# Shaping a nanobody against a Vibrio transcriptional regulator

The target is a helix-turn-helix transcriptional regulator from Vibrio: MDQNLASTITESETAHFFGYSSSYFSKLFFRHFGRTFNAYVTHARIRQAKRLLAEQRQSKITHIAYCCGFNDVAYFSKVFKKKTGTTPAAYRQSY

The starting binder is a 113-residue nanobody: DVQLVESGGGLVQPGGSLRLSCAASESIVSNQPAAWYRQGPGEQRELVAVILKGNIIVYADSVKGRFTISRDNAKNMVYLLMSNLRPEDTAVYYCNRGKDIPWGQGTQVTVSS

Here is the predicted structure of the unmutated complex.
């Protein structure tokens, strides 16, 4: 895939694409999906990262972060640890 | 003028399955978001599933685990596979391919014995 499409996902751009204001889209999204837009996208990115860490055992962590839409590996590691309880490197070592 | 045509609806018993299709009359820029909405009797149209750029997929809690959104960019199609259908899923289903593309007529899904 085009490698950075996931990093361009913003709530305001998505809202505009569907014809909503950002504030209305935020409320609509939360009401129908039970999470904020940004929380949902982050969760999806971390799920993808878990899969890639298990599948691409020789890939650099920086490459995996990039594939999941992160432009900063330190930020990726922080978010990954917050969401999973462990660093990406430690997570991969357990598989 | 791009036109959307939803199809695949019908009458089905609880627990059944249907696959909805959304065809566009012209090519649409690939990899843009698409969504399925539904509108039950006397209700407002509500978001059901969204496929975002990069194929990130979001489902309403009421359908998570039962519905699957997908797309085929080569055929210019968006799909909604619905399984384990319930009476509360009864609605007219609409796809949306962006604010600049008019709504289609929708396709009726009726879940009843």
């Amino acid at each position: 895939m085009d490698q950075n499409l996931a990093s361009t996902i913003t709530e305001s751009e998505t809202a505009h694409f569907f014809g909503y204001s950002s504030s209305y889209f935020s409320k609509l999204f939360f009401r129908h999906f039970g999470r904020t837009f940004n929380a949902y996208v982050t969760h999806a990115r971390i799920r993808q990262a878990k899969r890639l860490l298990a599948e691409q055992r020789q890939s650099k962590i920086t490459h995996i972060a990039y594939c999941c839409g992160f432009n900063d590996v330190a930020y990726f590691s922080k978010v990954f640890k917050k969401k999973t309880g462990t660093t990406p490197a430690a997570y991969r070592q357990s598989y | 003028d791009v036109q959307l045509v939803e199809s695949g609806g019908g009458l089905v018993q609880p627990g059944g399955s249907l696959r909805l299709s959304c065809a566009a009359s012209e090519s649409i820029v690939s990899n843009q978001p698409a969504a399925w909405y539904r509108q039950g009797p006397g209700e407002q149209r509500e978001l059901v599933a969204v496929i975002l750029k990069g194929n990130i997929i979001v489902y309403a809690d009421s359908v998570k685990g039962r519905f699957t959104i997908s797309r085929d960019n080569a055929k210019n199609m968006v799909y909604l596979l619905m399984s384990n259908l319930r009476p509360e899923d009864t609605a007219v289903y609409y796809c949306n391919r962006g604010k600049d593309i008019p709504w289609g007529q929708g396709t009726q899904v009726t879940v009843s014995s």

All structures and binding effects here come from computation, not from experiment. Residues are numbered sequentially along each chain, not by an antibody scheme.

The site is largely helical and rich in aromatic rings. The binder's CDR1 and CDR3 loops meet target F17 and F18, while CDR2 lies across target I9, F18, F29, F33, F37, Y40 and A44. Each design is compared with the parent sequence, the best one so far.

## CDR2 near target I9 and F18

Is the binder predicted to bind better with K53V? No, about the same, so lysine stays. Binder K53 rests against target I9, whereas valine finds no lasting partner, suggesting that this contact contributes little.

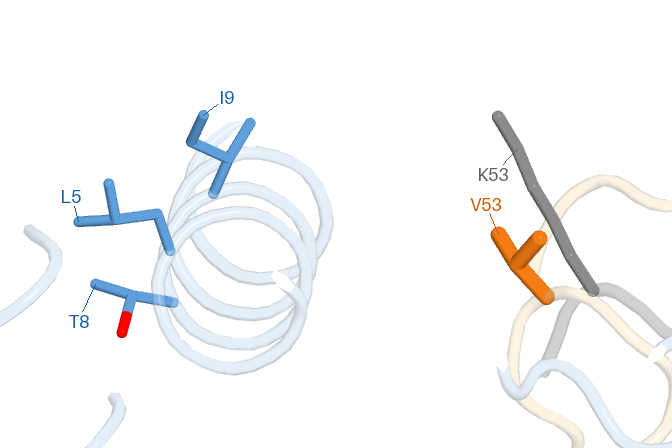
K53V beside target L5, T8 and I9, with the old side chain gray, the new one orange and target residues blue. The close-ups each come from a single predicted structure, whose polar contacts are dashed; the text goes by what most predictions agree on, which may be fewer bonds.

With L52H, would the binder be expected to hold the target more firmly? Yes, more firmly, and this becomes the parent sequence. Binder L52 touches target F37, while histidine meets target I9 and hydrogen-bonds to T14. Nearby, binder K53 gains a hydrogen bond to target T8 and a salt bridge to E13, and the binder's G54 backbone bonds to target Q48. A ring that both packs and hydrogen-bonds seems to suit this partly polar spot.

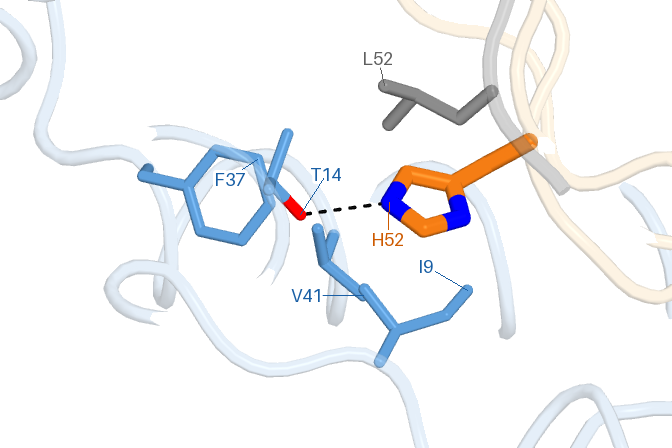
L52H among target I9, T14, F37 and V41.

Does V50I weaken or strengthen the predicted grip? It strengthens it greatly and is carried forward. Both side chains lie against target F18, and isoleucine's extra carbon may fill the space better. Binder K53 gains a bond to the target's T8 backbone but loses its salt bridge, and binder E46 leaves target H32. These contacts alone do not explain so large a gain.

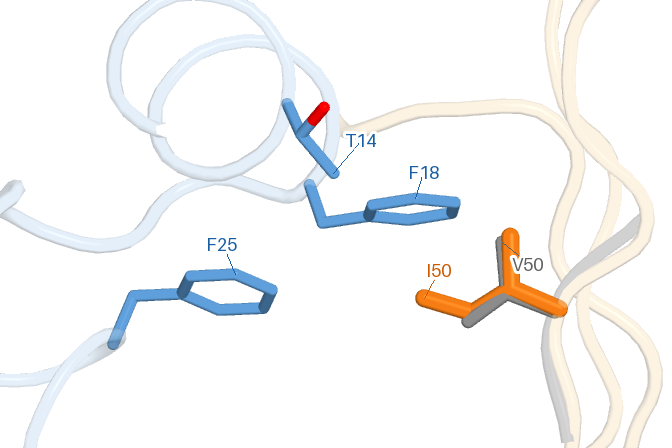
V50I with target T14, F18 and F25.

## Around target F17 and F18

If K99R were the only change, would predicted binding remain the same? Yes, about the same, and the parent sequence stands. In CDR3, arginine keeps lysine's contacts with target H16, F17 and G19, including the backbone bond to F17. It adds hydrogen bonds to target H16, which may merely replace bonds to water.

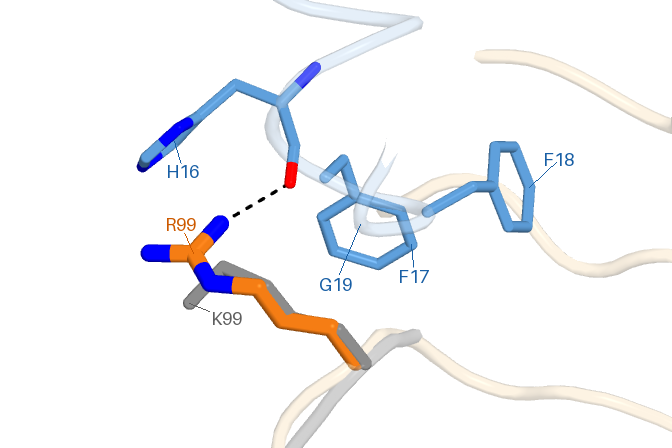
K99R beside target H16, F17, F18 and G19.

Does A35W/I50L improve modelled binding? No, it is far worse, and the pair is dropped. Both positions still touch target F18, and tryptophan also reaches F25 and F33. However, binder D61 loses its hold on target H32 and F33, and binder K53 its bond to the target's T8 backbone. The bulky ring may displace the binder, though leucine's different branching could also be responsible.

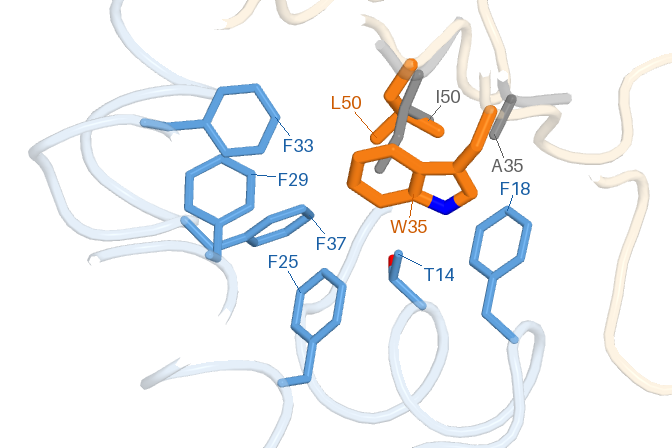
A35W/I50L among target F18, F25, F29, F33 and F37.

## The CDR2 turn and the base of CDR3

Would G54E/R97G give a firmer predicted hold? No, a far weaker one, so neither is kept. The backbone bond from binder G54 to target Q48 disappears, and glutamate only grazes target Q48 and G69. Binder position 97 just brushes target F17 either way, while contacts with target L5 and T8 are lost elsewhere. Removing one glycine and introducing another could disturb either loop.

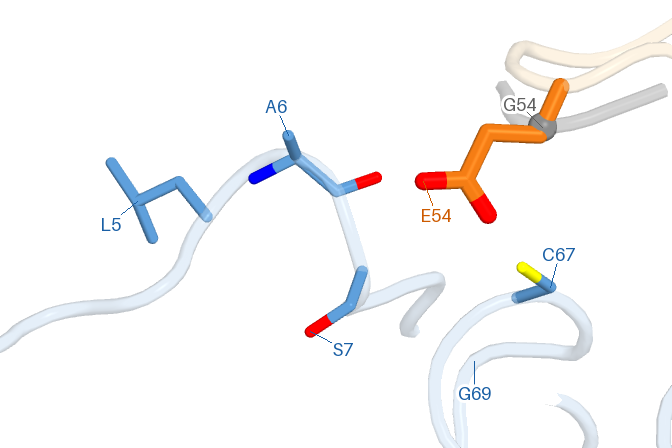
G54E near target L5, A6, S7, C67 and G69.

Is the computed grip weakened or strengthened by R97G/G98A? It is greatly weakened, and the parent sequence stays. Binder R97 and G98 only skim the target's F17 and F18 patch, and the new design cannot be placed reliably, so contacts offer no explanation. Both designs containing R97G fare badly, hinting at a role in loop shape, but neither isolates it.

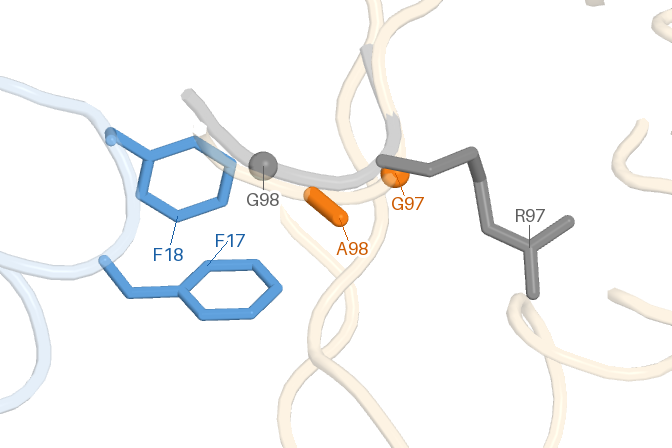
R97G/G98A laid onto the parent's pose, beside target F17 and F18.

With I56A alone, would predicted binding stay level? No, it would fall sharply, so isoleucine remains. Binder I56 nestles among target A6, I9, A44, R45 and Q48, and with alanine no dependable binding arrangement emerges. Isoleucine probably provides a hydrophobic anchor that a methyl group cannot replace.

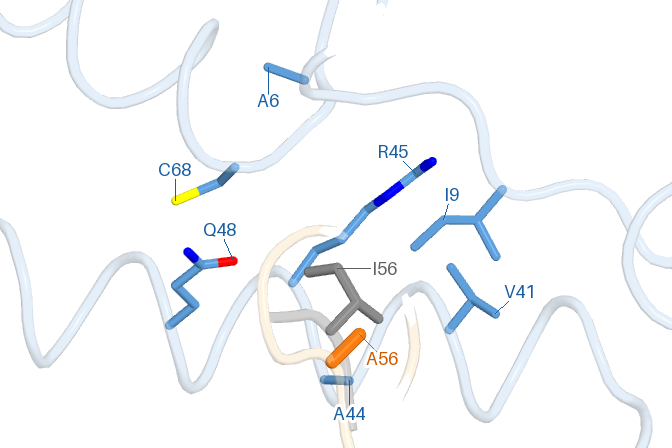
I56A with target A6, I9, A44, R45 and Q48.

## CDR2 along the aromatic face

Is binding predicted to be better with I57E/V58L? Yes, better, and both enter the parent sequence. Binder L58 keeps valine's contacts with target F29, F33 and Y40 and adds F37 and V41. Binder position 57 loses its backbone bond to target R47, but glutamate sits loosely near the target's positive R47 and R51. Binder K53 also regains its salt bridge. Fuller packing or charge attraction could account for the gain.

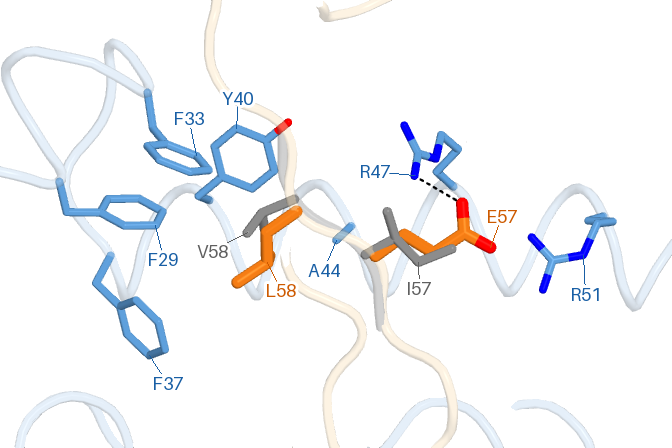
I57E/V58L with target F29, F33, F37, Y40, R47 and R51.

Would L58M make the modelled hold firmer? No, about as firm as before, so leucine stays. Flexible, nonpolar methionine touches the same aromatic rings and gives up target V41 at no apparent cost.

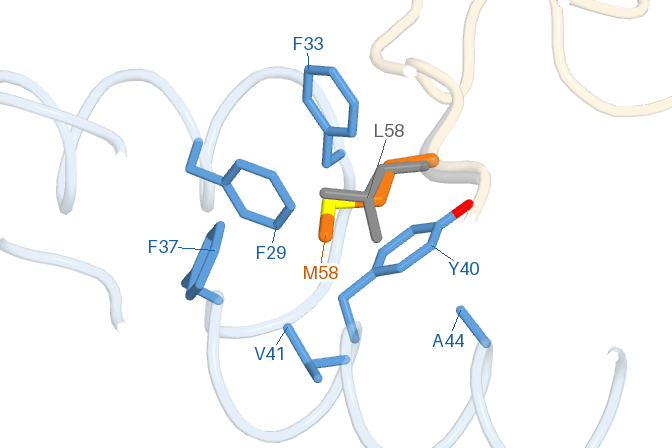
L58M among target F29, F33, F37, Y40 and V41.

Does H52V loosen or tighten the predicted grip? It loosens it, and histidine is retained. Valine still touches target I9 but cannot hydrogen-bond to T14, and binder K53 loses its links to target T8 and E13. Added packing by binder I50 and K99 does not compensate. Together with L52H, this suggests that the polar network around histidine matters.

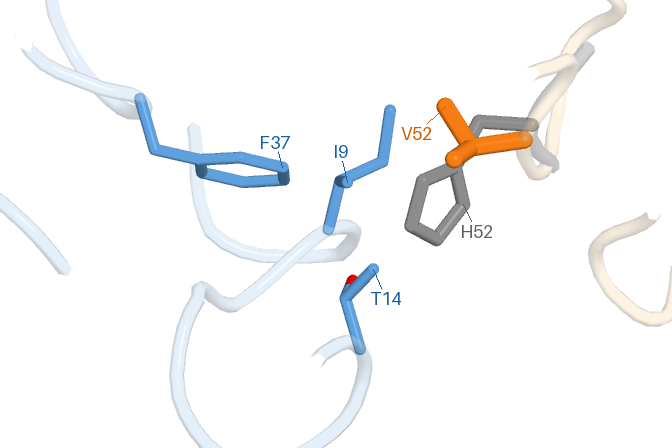
H52V beside target I9, T14 and F37.

If L58I were the only difference, would computed binding be unchanged? Yes, essentially, and the parent sequence stands. Isoleucine keeps target F29, F33 and Y40 but loses F37 and V41. Those added contacts therefore seem insufficient to explain the earlier gain from I57E/V58L.

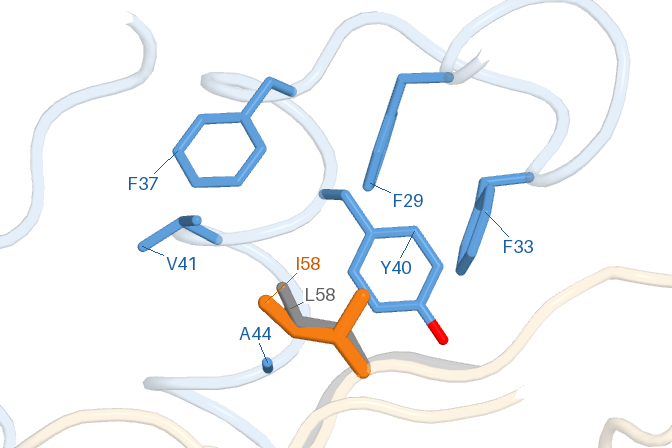
L58I among target F29, F33, F37, Y40 and V41.

## CDR1 and its neighboring loops

Does A34D give better predicted binding? No, about the same, and it is not kept. Binder A34 hardly reaches target F18, and aspartate makes no persistent contact, so this side chain appears peripheral to binding.

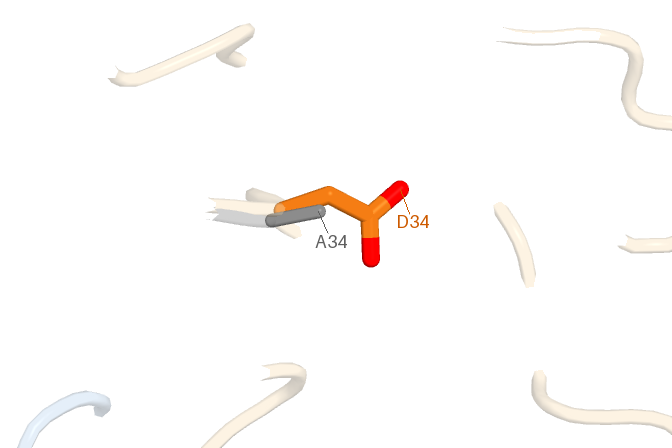
A34D, with no target residue near enough to draw.

Would the binder be expected to hold on more firmly with K53T/G98D? No, less firmly, so the pair is discarded. Short, neutral threonine loses lysine's bonds to target T8 and E13 and scarcely reaches I9. Binder D98 presses closer to target F17 than glycine does. Either the lost polar links or a charge beside that nonpolar ring might explain the decline.

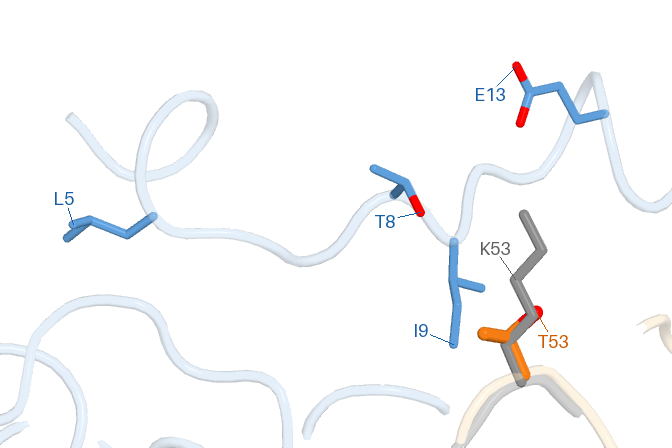
K53T beside target L5, T8, I9 and E13.

Does P33A/Y59F weaken or strengthen the modelled grip? Neither, it is essentially unchanged, and the parent sequence remains. Alanine touches target F17 and F18 as proline does. Binder position 59 bonds to target Y40 through its backbone, which plausibly makes its side-chain hydroxyl dispensable.

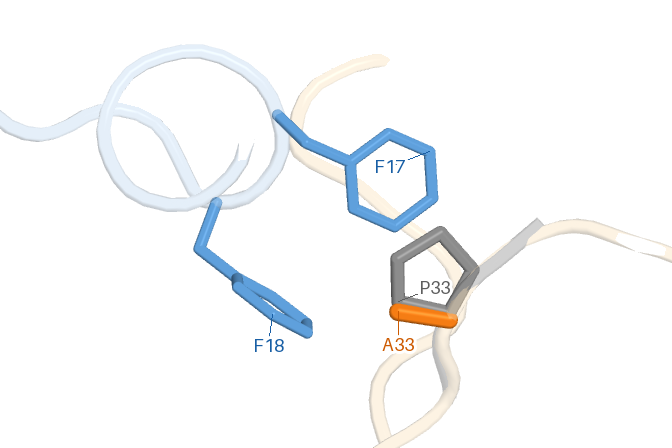
P33A beside target F17 and F18.

With Q32F/I56W, would predicted binding remain the same? No, it would drop steeply, and neither is adopted. Binder position 32 meets target F17 either way. Tryptophan keeps target I9 but trades R45 and Q48 for L5, Y40, V41 and A44, while binder K53 loses its bonds to target T8 and E13. The large ring may shift CDR2, though Q32F could share the blame.

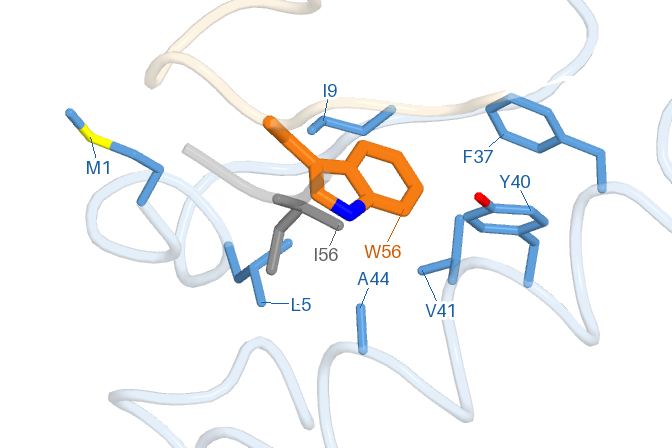
I56W among target L5, I9, Y40, V41 and A44.

## The whole interface

The best design carries V50I/L52H/I57E/V58L and is predicted, with a confidently modelled interface, to bind far better than the start: DVQLVESGGGLVQPGGSLRLSCAASESIVSNQPAAWYRQGPGEQRELVAIIHKGNIELYADSVKGRFTISRDNAKNMVYLLMSNLRPEDTAVYYCNRGKDIPWGQGTQVTVSS

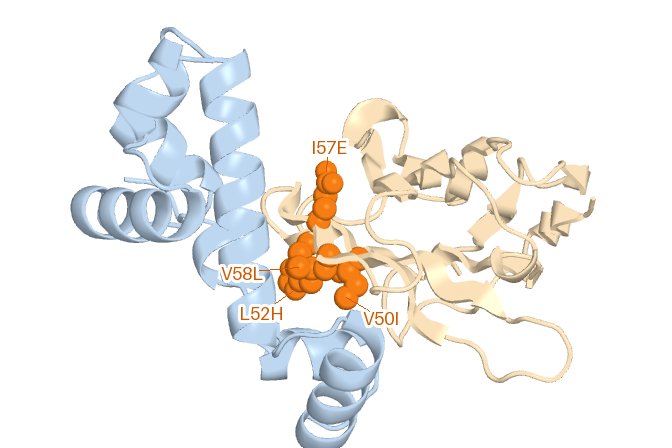
The final complex, with the target pale blue, the binder pale orange and the substituted side chains as orange spheres.

The predictions favor a CDR2 with medium-sized hydrophobic side chains: isoleucine at 50 against target F18, isoleucine at 56 between target I9 and R45, and leucine, methionine or isoleucine at 58 against target F29, F33 and Y40. Glutamate at binder 57 may help, but is never tested alone. They also favor binder H52 bonding to target T14, with binder K53 reaching target T8 and E13. CDR1 and CDR3 cover target F17 and F18, with lysine or arginine serving about equally at binder 99.

The predictions disfavor shrinking binder I56 to alanine or replacing H52 with an aliphatic residue. Paired substitutions also advise caution, less conclusively, over tryptophan at binder 35 or 56 and over replacing binder G54, R97 or G98.